Designing a minibinder for a DUF4180 protein

How can a binder cover exposed nonpolar side chains while satisfying the charged and polar groups among them? This largely helical site on the DUF4180 domain-containing protein of Sphingobacterium thalpophilum poses that problem. Every structure and binding outcome here is a prediction, with no experiment behind it.

Target sequence: MKIDILKLNDEHIAEVSGDGILLKDLEDGLQIMADCGGVQAYKAILYQENISPDFFELKTRLAGDILQKYTLYDFDIAIVGDFERYNSKSLNDFIFESNKRKKINFVATRDEAIRKLTRS

Starting binder: MIKELFLDVIKDALFILRNSPKPKRKFLEEAREIYEEGIGSEGEFTEEDLERAKKIMKEVMRLRKESKENQ

Computed backbone of the complex, before any changes:
Amino acid sequence: MKIDILKLNDEHIAEVSGDGILLKDLEDGLQIMADCGGVQAYKAILYQENISPDFFELKTRLAGDILQKYTLYDFDIAIVGDFERYNSKSLNDFIFESNKRKKINFVATRDEAIRKLTRS
Amino acid sequence: MIKELFLDVIKDALFILRNSPKPKRKFLEEAREIYEEGIGSEGEFTEEDLERAKKIMKEVMRLRKESKENQ
């Protein structure tokens, strides 16, 4: 797992990347948050290719559980990926509602992720 | 229930501490003591207890050693 720090004014954003799946369960979600906190970043960019497909299957409750924890600990993320390919109405509704709350943001590009995480 | 949320926060902190590359023993001992006292308590848990647990989690996150490769 690689963490690159983006310093924008007084905000630290962690860009998390690596080979293969980095987030496959709730324990990985906590470890990613802790590693970001260790570099004083409480905002992070994640990439869809590093997230288990189970995250995007709502009946696993993984996405919901992670949102709950990140909300509790004031950790904001943006996930960069292609989310229009999903044909699940429930997933699309979850993505739409999640993007309104700005705790877990689903965006198409890294630039959008940065804009979502840096509030003016 | 505040008790369940309190115990969840302490359990998360313990998990992070145990999986740190160089765990801070004093924070681990403090978190374990608080968790054991919470499990054994029959009393009501308050928002102050939850705030204490969240402060411990924040300190655990702040003191977590970052990866040497990602420095």
């Amino acid at each position: 797992m690689k963490i690159d720090i983006l310093k924008l004014n007084d905000e630290h954003i962690a860009e998390v990347s690596g080979d293969g799946i980095l987030l496959k369960d709730l324990e990985d979600g906590l470890q990613i948050m802790a590693d970001c906190g260790g570099v004083q970043a409480y905002k992070a960019i994640l990439y869809q290719e590093n997230i288990s497909p189970d995250f995007f299957e709502l009946k696993t409750r993984l996405a919901g559980d992670i949102l709950q924890k990140y909300t509790l600990y004031d950790f904001d993320i943006a996930i960069v990926g292609d989310f229009e390919r999903y044909n699940s109405k429930s997933l699309n509704d979850f993505i739409f509602e999640s993007n309104k709350r700005k705790k877990i943001n689903f965006v198409a590009t890294r630039d959008e992720a940065i804009r979502k995480l840096t509030r003016s | 229930m505040i008790k369940e949320l309190f115990l969840d926060v302490i359990k998360d902190a313990l998990f992070i501490l145990r999986n740190s590359p160089k765990p801070k023993r004093k924070f681990l001992e403090e978190a374990r003591e608080i968790y054991e006292e919470g499990i054994g308590s029959e009393g009501e848990f308050t928002e102050e207890d939850l705030e204490r647990a969240k402060k411990i989690m924040k300190e655990v996150m702040r003191l977590r050693k970052e990866s040497k490769e990602n420095q």

Each round mutates the parent sequence, meaning the best binder so far.

1. Q: Valine 9 to leucine, aspartate 12 to glutamate, isoleucine 16 to threonine and arginine 64 to tyrosine change residues touching target Leu30, Ala34, Asp35, Lys69 and Tyr73. Would this variant bind better or worse than the parent sequence? A: Far worse, in the prediction. No reliable complex emerges, so no single mutation can be blamed.

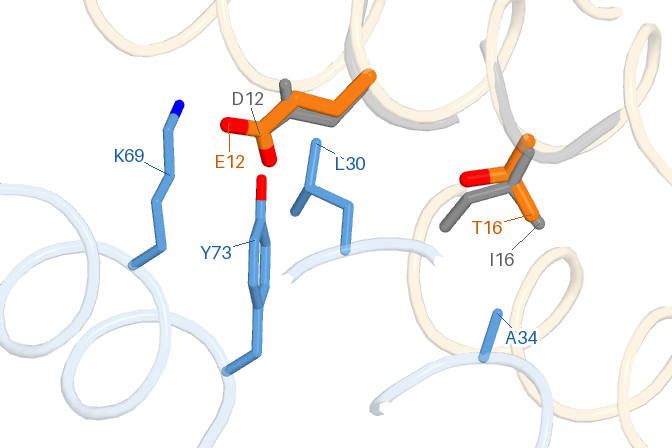
Aspartate 12 to glutamate and isoleucine 16 to threonine, overlaid on the earlier pose, with old side chains gray, new ones orange, and target Leu30, Ala34, Lys69 and Tyr73 blue. Dashes in these pictures mark polar contacts in a single prediction; a bond that most other predictions lack is treated as absent in the text.

2. Q: Binder Asp12 pairs with target Lys69, while Ile16, Asn19 and Met61 respectively meet target Ala34, Gln31 (faintly) and Met33. Is binding preserved, improved or reduced following aspartate 12 to asparagine, isoleucine 16 to glutamine, asparagine 19 to histidine and methionine 61 to arginine? A: Predicted binding is greatly reduced. The pose is uncertain, but losing an acid and two nonpolar side chains may be responsible.

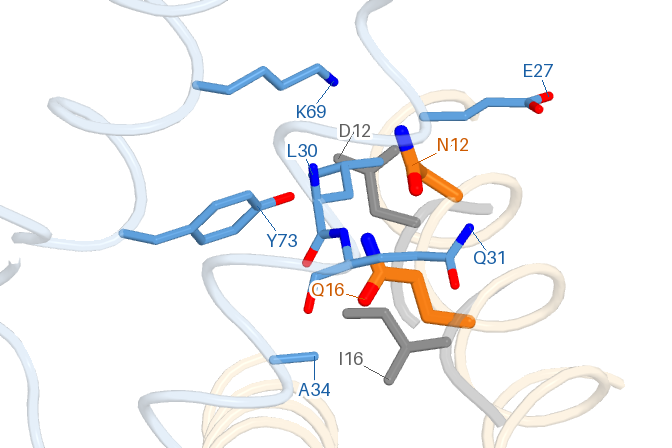
Aspartate 12 to asparagine and isoleucine 16 to glutamine, overlaid near target Ala34, Lys69 and Tyr73.

3. Q: Would phenylalanine 15 to leucine, isoleucine 16 to histidine, methionine 61 to leucine and glutamate 66 to arginine, at positions lining the target's Glu27 to Val39 helix, hurt binding? A: Yes, they are predicted to hurt badly. The binder finds no convincing placement, perhaps because its shape no longer matches that helix.

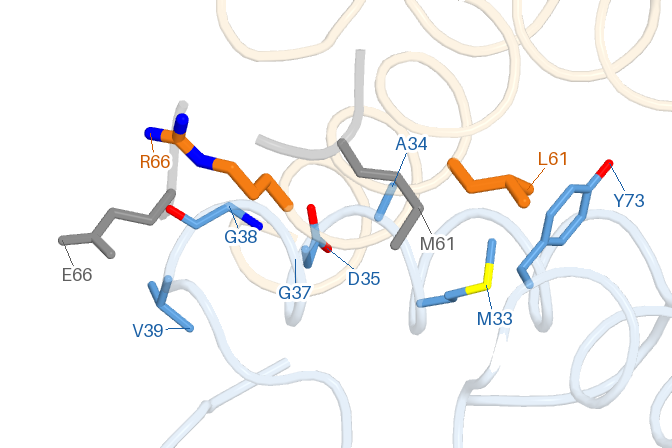
Methionine 61 to leucine and glutamate 66 to arginine, overlaid near target Met33 and Val39.

4. Q: Binder Leu5 rests on target Leu72, Val9 on target Tyr73 and Phe15 on target Leu30, while Asn19 grazes target Gln31. Which way does affinity move with leucine 5 to valine, valine 9 to alanine, phenylalanine 15 to leucine and asparagine 19 to alanine? A: Computed affinity moves sharply downward. No dependable pose remains; the smaller side chains probably bury too little surface.

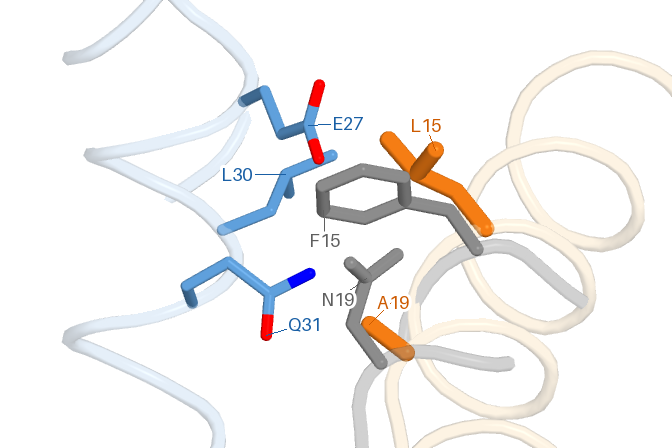
Phenylalanine 15 to leucine and asparagine 19 to alanine, beside target Glu27, Leu30 and Gln31.

5. Q: Binder Asp8 brushes target Lys69 and Tyr73, and Met61 lies against target Met33, Gly37 and Tyr42. Would a variant with aspartate 8 to phenylalanine and methionine 61 to leucine bind better or worse? A: Much worse, as modelled. Its contacts are unresolved, though branched leucine may fit poorly where flexible methionine sits.

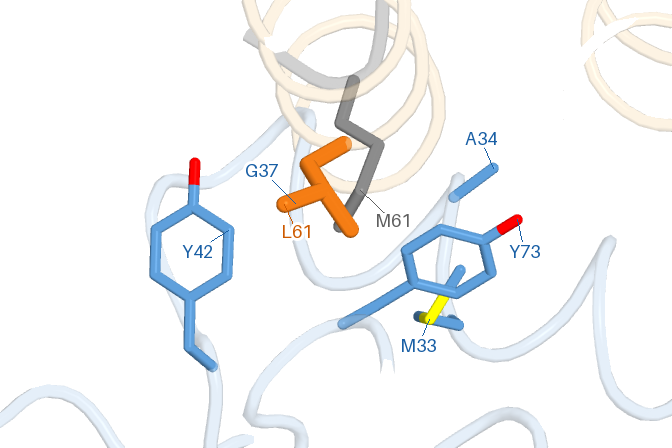
Methionine 61 to leucine, overlaid near target Met33, Gly37 and Tyr42.

6. Q: Binder Asn19 grazes target Gln31, and Asn70 has no lasting contact. Is binding preserved, improved or reduced following asparagine 19 to aspartate and asparagine 70 to valine? A: Preserved, by prediction. Asp19 hydrogen-bonds to target Gln31, perhaps merely replacing a bond to water. The parent sequence stays unchanged.

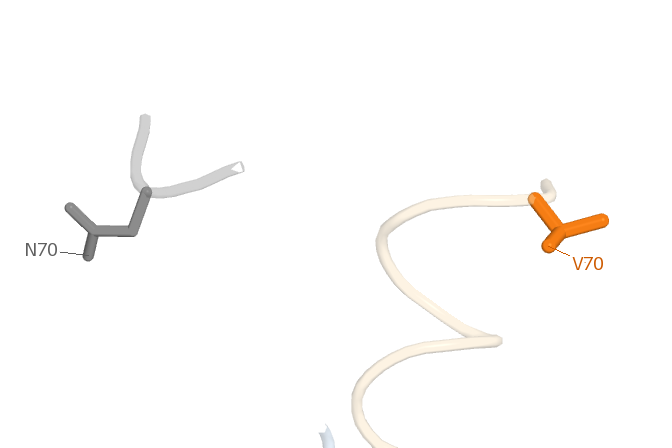
Asparagine 70 to valine, with the old binder overlaid and no target residue nearby.

7. Q: Binder Val9 touches target Tyr73, and Ile16 touches target Ala34. Would valine 9 to isoleucine and isoleucine 16 to leucine hurt binding? A: No, they are expected to help. Ile9 adds target Leu72, and Leu16 adds target Leu30 and Gln31, although binder Lys54 leaves target Leu72. Broader nonpolar packing probably explains the gain. Both mutations carry forward.

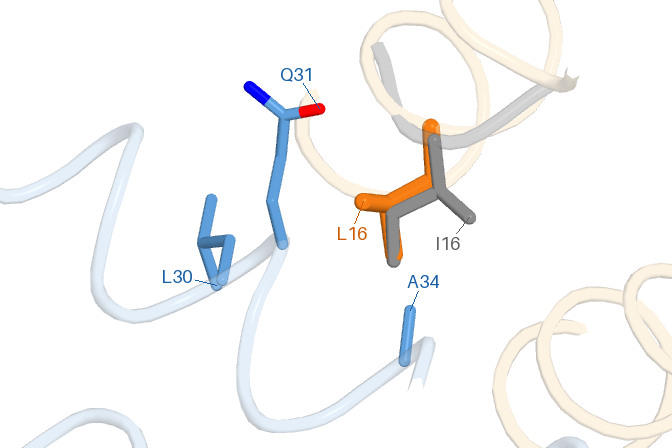
Isoleucine 16 to leucine, beside target Leu30, Gln31 and Ala34.

8. Q: Binder Asp8 skims target Lys69 and Tyr73, Lys65 touches target Gly38, and binder Lys11 and Pro23 lack stable contacts. Which way does affinity move with aspartate 8 to glutamate, lysine 11 to glutamine, proline 23 to glutamine and lysine 65 to arginine? A: Upward, in the model. Glu8 forms a salt bridge with target Lys69 and meets target Leu72, while Arg65 adds target Val39. Binder Arg18 and Lys54 gain hydrogen bonds to target Gln31 and Leu72 respectively, though Met61 leaves target Tyr42. Longer reach may help, as may removing a helical proline. All four mutations are kept.

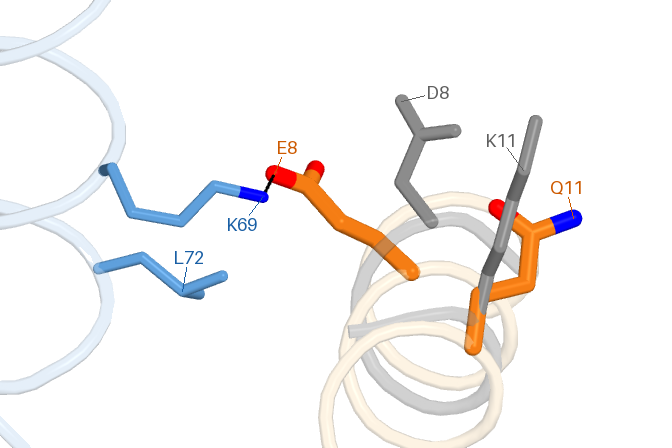
Aspartate 8 to glutamate and lysine 11 to glutamine, with target Lys69 and Leu72.

9. Q: Binder Glu8 pairs with target Lys69, and Met57 leans on target Tyr73. Would a variant with glutamate 8 to tyrosine and methionine 57 to arginine bind better or worse? A: Far worse, as computed. No trustworthy pose results, plausibly because a salt bridge disappears and a charge enters a nonpolar patch.

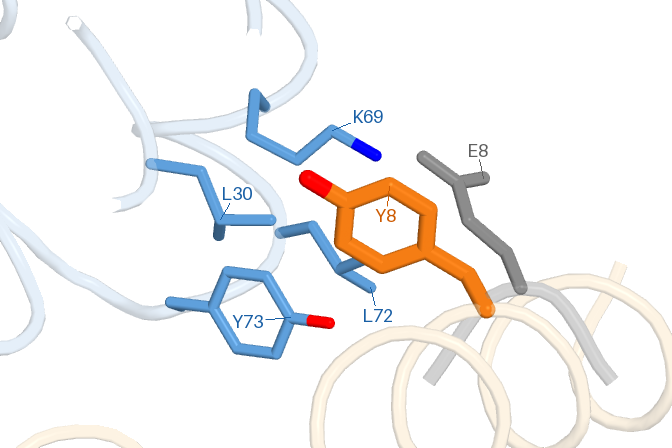
Glutamate 8 to tyrosine, overlaid near target Lys69, Leu72 and Tyr73.

10. Q: Binder Asp12 bonds with target Lys69 and Tyr73, and Phe15 covers target Glu27, Leu30 and Gln31. Is binding preserved, improved or reduced following aspartate 12 to serine and phenylalanine 15 to histidine? A: Modelled binding is severely reduced. Ser12 hydrogen-bonds to target Tyr73 and His15 to target Glu27, but these bonds apparently cannot replace the salt bridge and the packing against target Leu30.

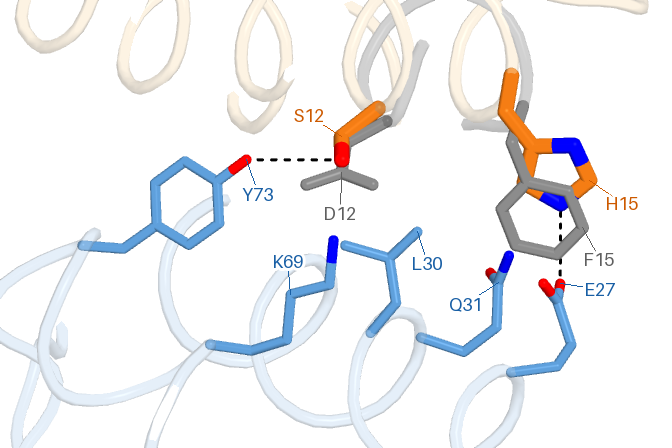
Aspartate 12 to serine and phenylalanine 15 to histidine, with target Glu27, Leu30, Lys69 and Tyr73.

11. Q: Binder Asp12 and Lys68 pair with target Lys69 and Asp35, Met61 touches target Met33, and Arg62 grazes target Gly38. Would aspartate 12 to histidine, methionine 61 to tyrosine, arginine 62 to tryptophan and lysine 68 to tyrosine hurt binding? A: Yes, the predicted harm is large. Placement becomes uncertain; bulky rings may crowd the interface while removing charge pairs.

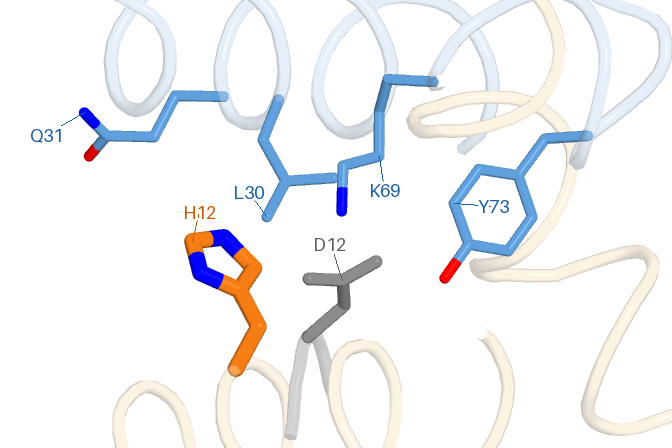
Aspartate 12 to histidine, overlaid near target Leu30, Lys69 and Tyr73.

12. Q: Binder Leu5 meets target Leu72, and Leu16 meets target Leu30, Gln31 and Ala34. Which way does affinity move with leucine 5 to isoleucine and leucine 16 to proline? A: Steeply downward, by prediction. No credible complex forms. Proline, lacking a backbone amide hydrogen, probably distorts the binder's first helix.

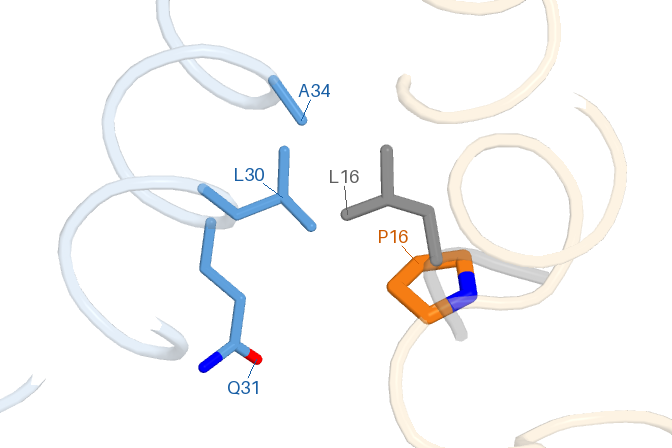
Leucine 16 to proline, overlaid near target Leu30, Gln31 and Ala34.

13. Q: Methionine 1 to serine, lysine 24 to alanine, glutamate 36 to lysine and glutamate 59 to lysine change residues without persistent target contacts. Would this variant bind better or worse? A: Better, as modelled. The replacements also stay off the target, so contacts do not explain the gain. All four join the parent sequence.

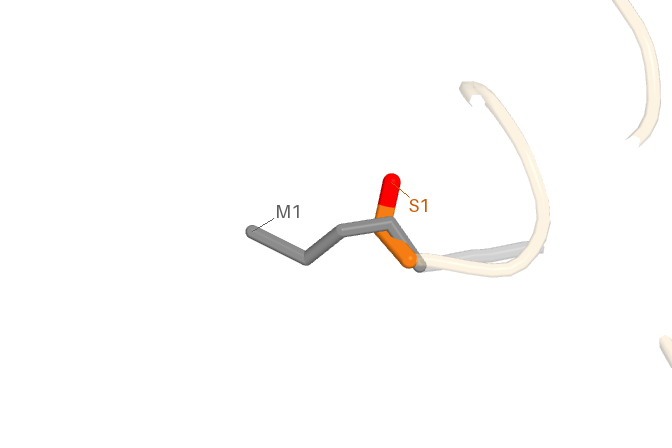
Methionine 1 to serine, with no target residue nearby.

14. Q: Binder Arg18 bonds to target Gln31, Arg62 skims target Gly38, and Arg64 and Lys68 pair with target Asp35. Is binding preserved, improved or reduced following arginine 18 to lysine, arginine 62 to glutamate, arginine 64 to lysine and lysine 68 to glutamate? A: Computed binding is greatly reduced. Glu62 hydrogen-bonds to target Tyr42, but the other three disengage, which likely outweighs that bond.

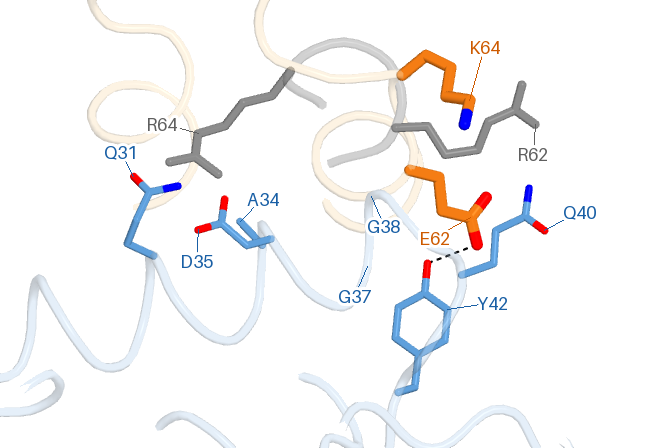
Arginine 62 to glutamate and arginine 64 to lysine, with target Asp35 and Tyr42.

15. Q: Binder Phe15 and Leu16 cover target Leu30, Lys54 holds target Leu72, and Arg64 pairs with target Asp35. Would phenylalanine 15 to asparagine, leucine 16 to valine, lysine 54 to valine and arginine 64 to asparagine hurt binding? A: Yes, a large loss is expected. Asn64 hydrogen-bonds to target Asp35, but Asn15 and Val54 scarcely reach the target and Val16 loses target Gln31, suggesting too little coverage.

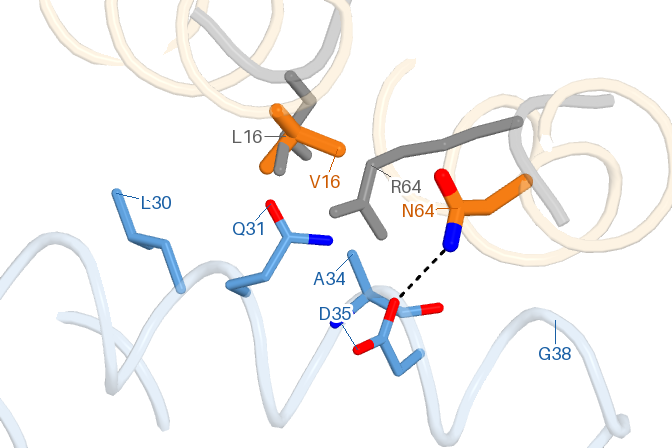
Leucine 16 to valine and arginine 64 to asparagine, with target Leu30, Ala34 and Asp35.

16. Q: Binder Glu8 pairs with target Lys69, and Phe15 spans target Glu27, Leu30 and Gln31. Which way does affinity move with glutamate 8 to lysine and phenylalanine 15 to glutamine? A: Predicted affinity moves downward. Lys8 loses the salt bridge. Gln15 still touches target Leu30 and hydrogen-bonds to target Glu27, perhaps limiting the damage.

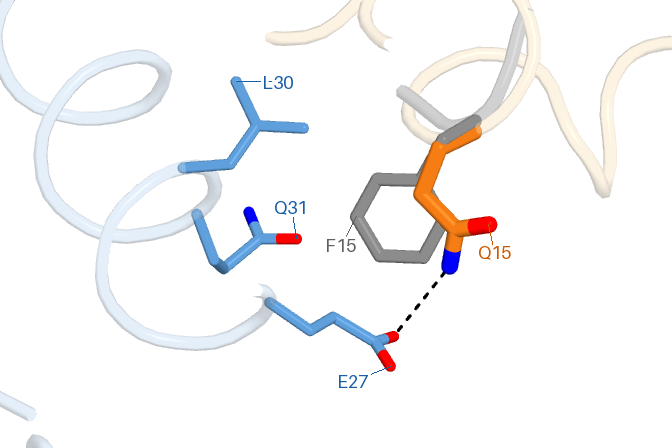
Phenylalanine 15 to glutamine, beside target Glu27, Leu30 and Gln31.

17. Q: Leucine 5 to tyrosine, glutamate 8 to glutamine, methionine 61 to leucine and lysine 68 to arginine replace partners of target Leu72, Lys69, Met33 and Asp35 respectively. Would this variant bind better or worse? A: Much worse, in the computation. Tyr5 and Arg68 make only glancing contact, Gln8 hydrogen-bonds to target Lys69, and Leu61 retains only target Ala34. These weakened contacts probably add up.

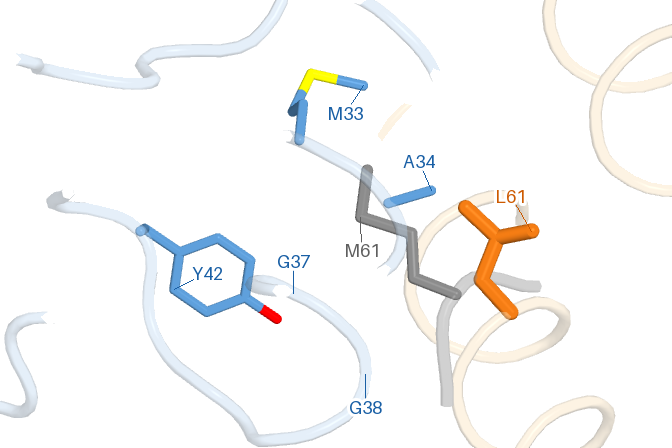
Methionine 61 to leucine, beside target Met33, Ala34 and Gly37.

18. Q: Binder Gly38 has no regular target contact, while Arg64 touches target Ala34 and pairs with target Asp35. Is binding preserved, improved or reduced following glycine 38 to alanine and arginine 64 to glutamine? A: Improved, by prediction. Gln64 hydrogen-bonds to target Gln31, Asp35 and the Ala34 backbone, although binder Phe15 leaves target Gln31. This network may outweigh the salt bridge, or alanine may steady the binder's second helix. Both mutations are kept.

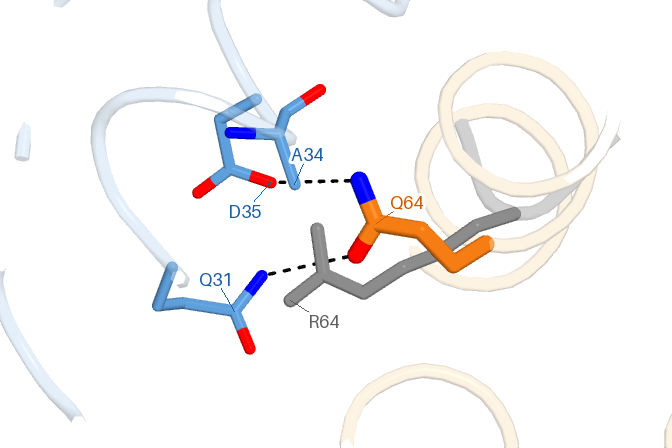
Arginine 64 to glutamine, beside target Gln31, Ala34 and Asp35.

The best design combines rounds 7, 8, 13 and 18. Its modelled interface is confident, and it is predicted to bind far better than the start.

Final binder: SIKELFLEIIQDALFLLRNSPKQARKFLEEAREIYKEAIGSEGEFTEEDLERAKKIMKKVMRLQRESKENQ

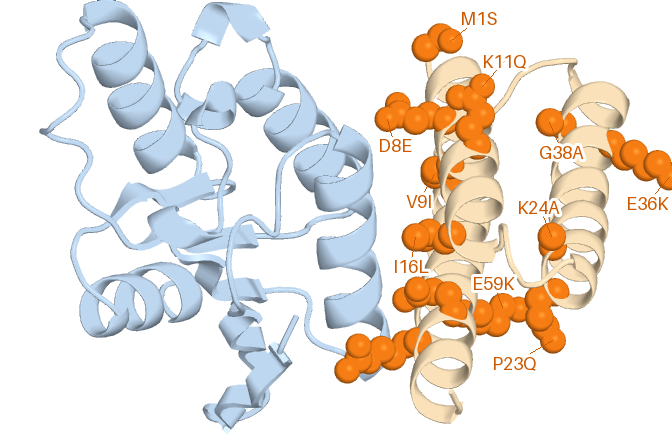
The final complex, with the target pale blue, the binder pale orange and side chains differing from the start as orange spheres.

The predictions favor a nonpolar center built from the binder's first and third helices. Binder Leu5, Ile9 and Met57 cover target Leu72 and Tyr73, aromatic Phe15 and aliphatic Leu16 cover target Leu30, and flexible Met61 lies along target Met33, Ala34 and Gly37.

Around that center, they favor acids at binder positions 8 and 12 for target Lys69, with Asp12 also hydrogen-bonding to target Tyr73. Long hydrogen-bond donors suit the edges: binder Gln64 and Lys68 for target Asp35, and binder Lys54 for the target's Leu72 backbone.

They disfavor removing those acids, shrinking or charging the nonpolar contacts, replacing binder Met61, putting proline in the first helix, and leaving target Asp35 without a partner. Because every round combines mutations, each preference at a single position remains an inference.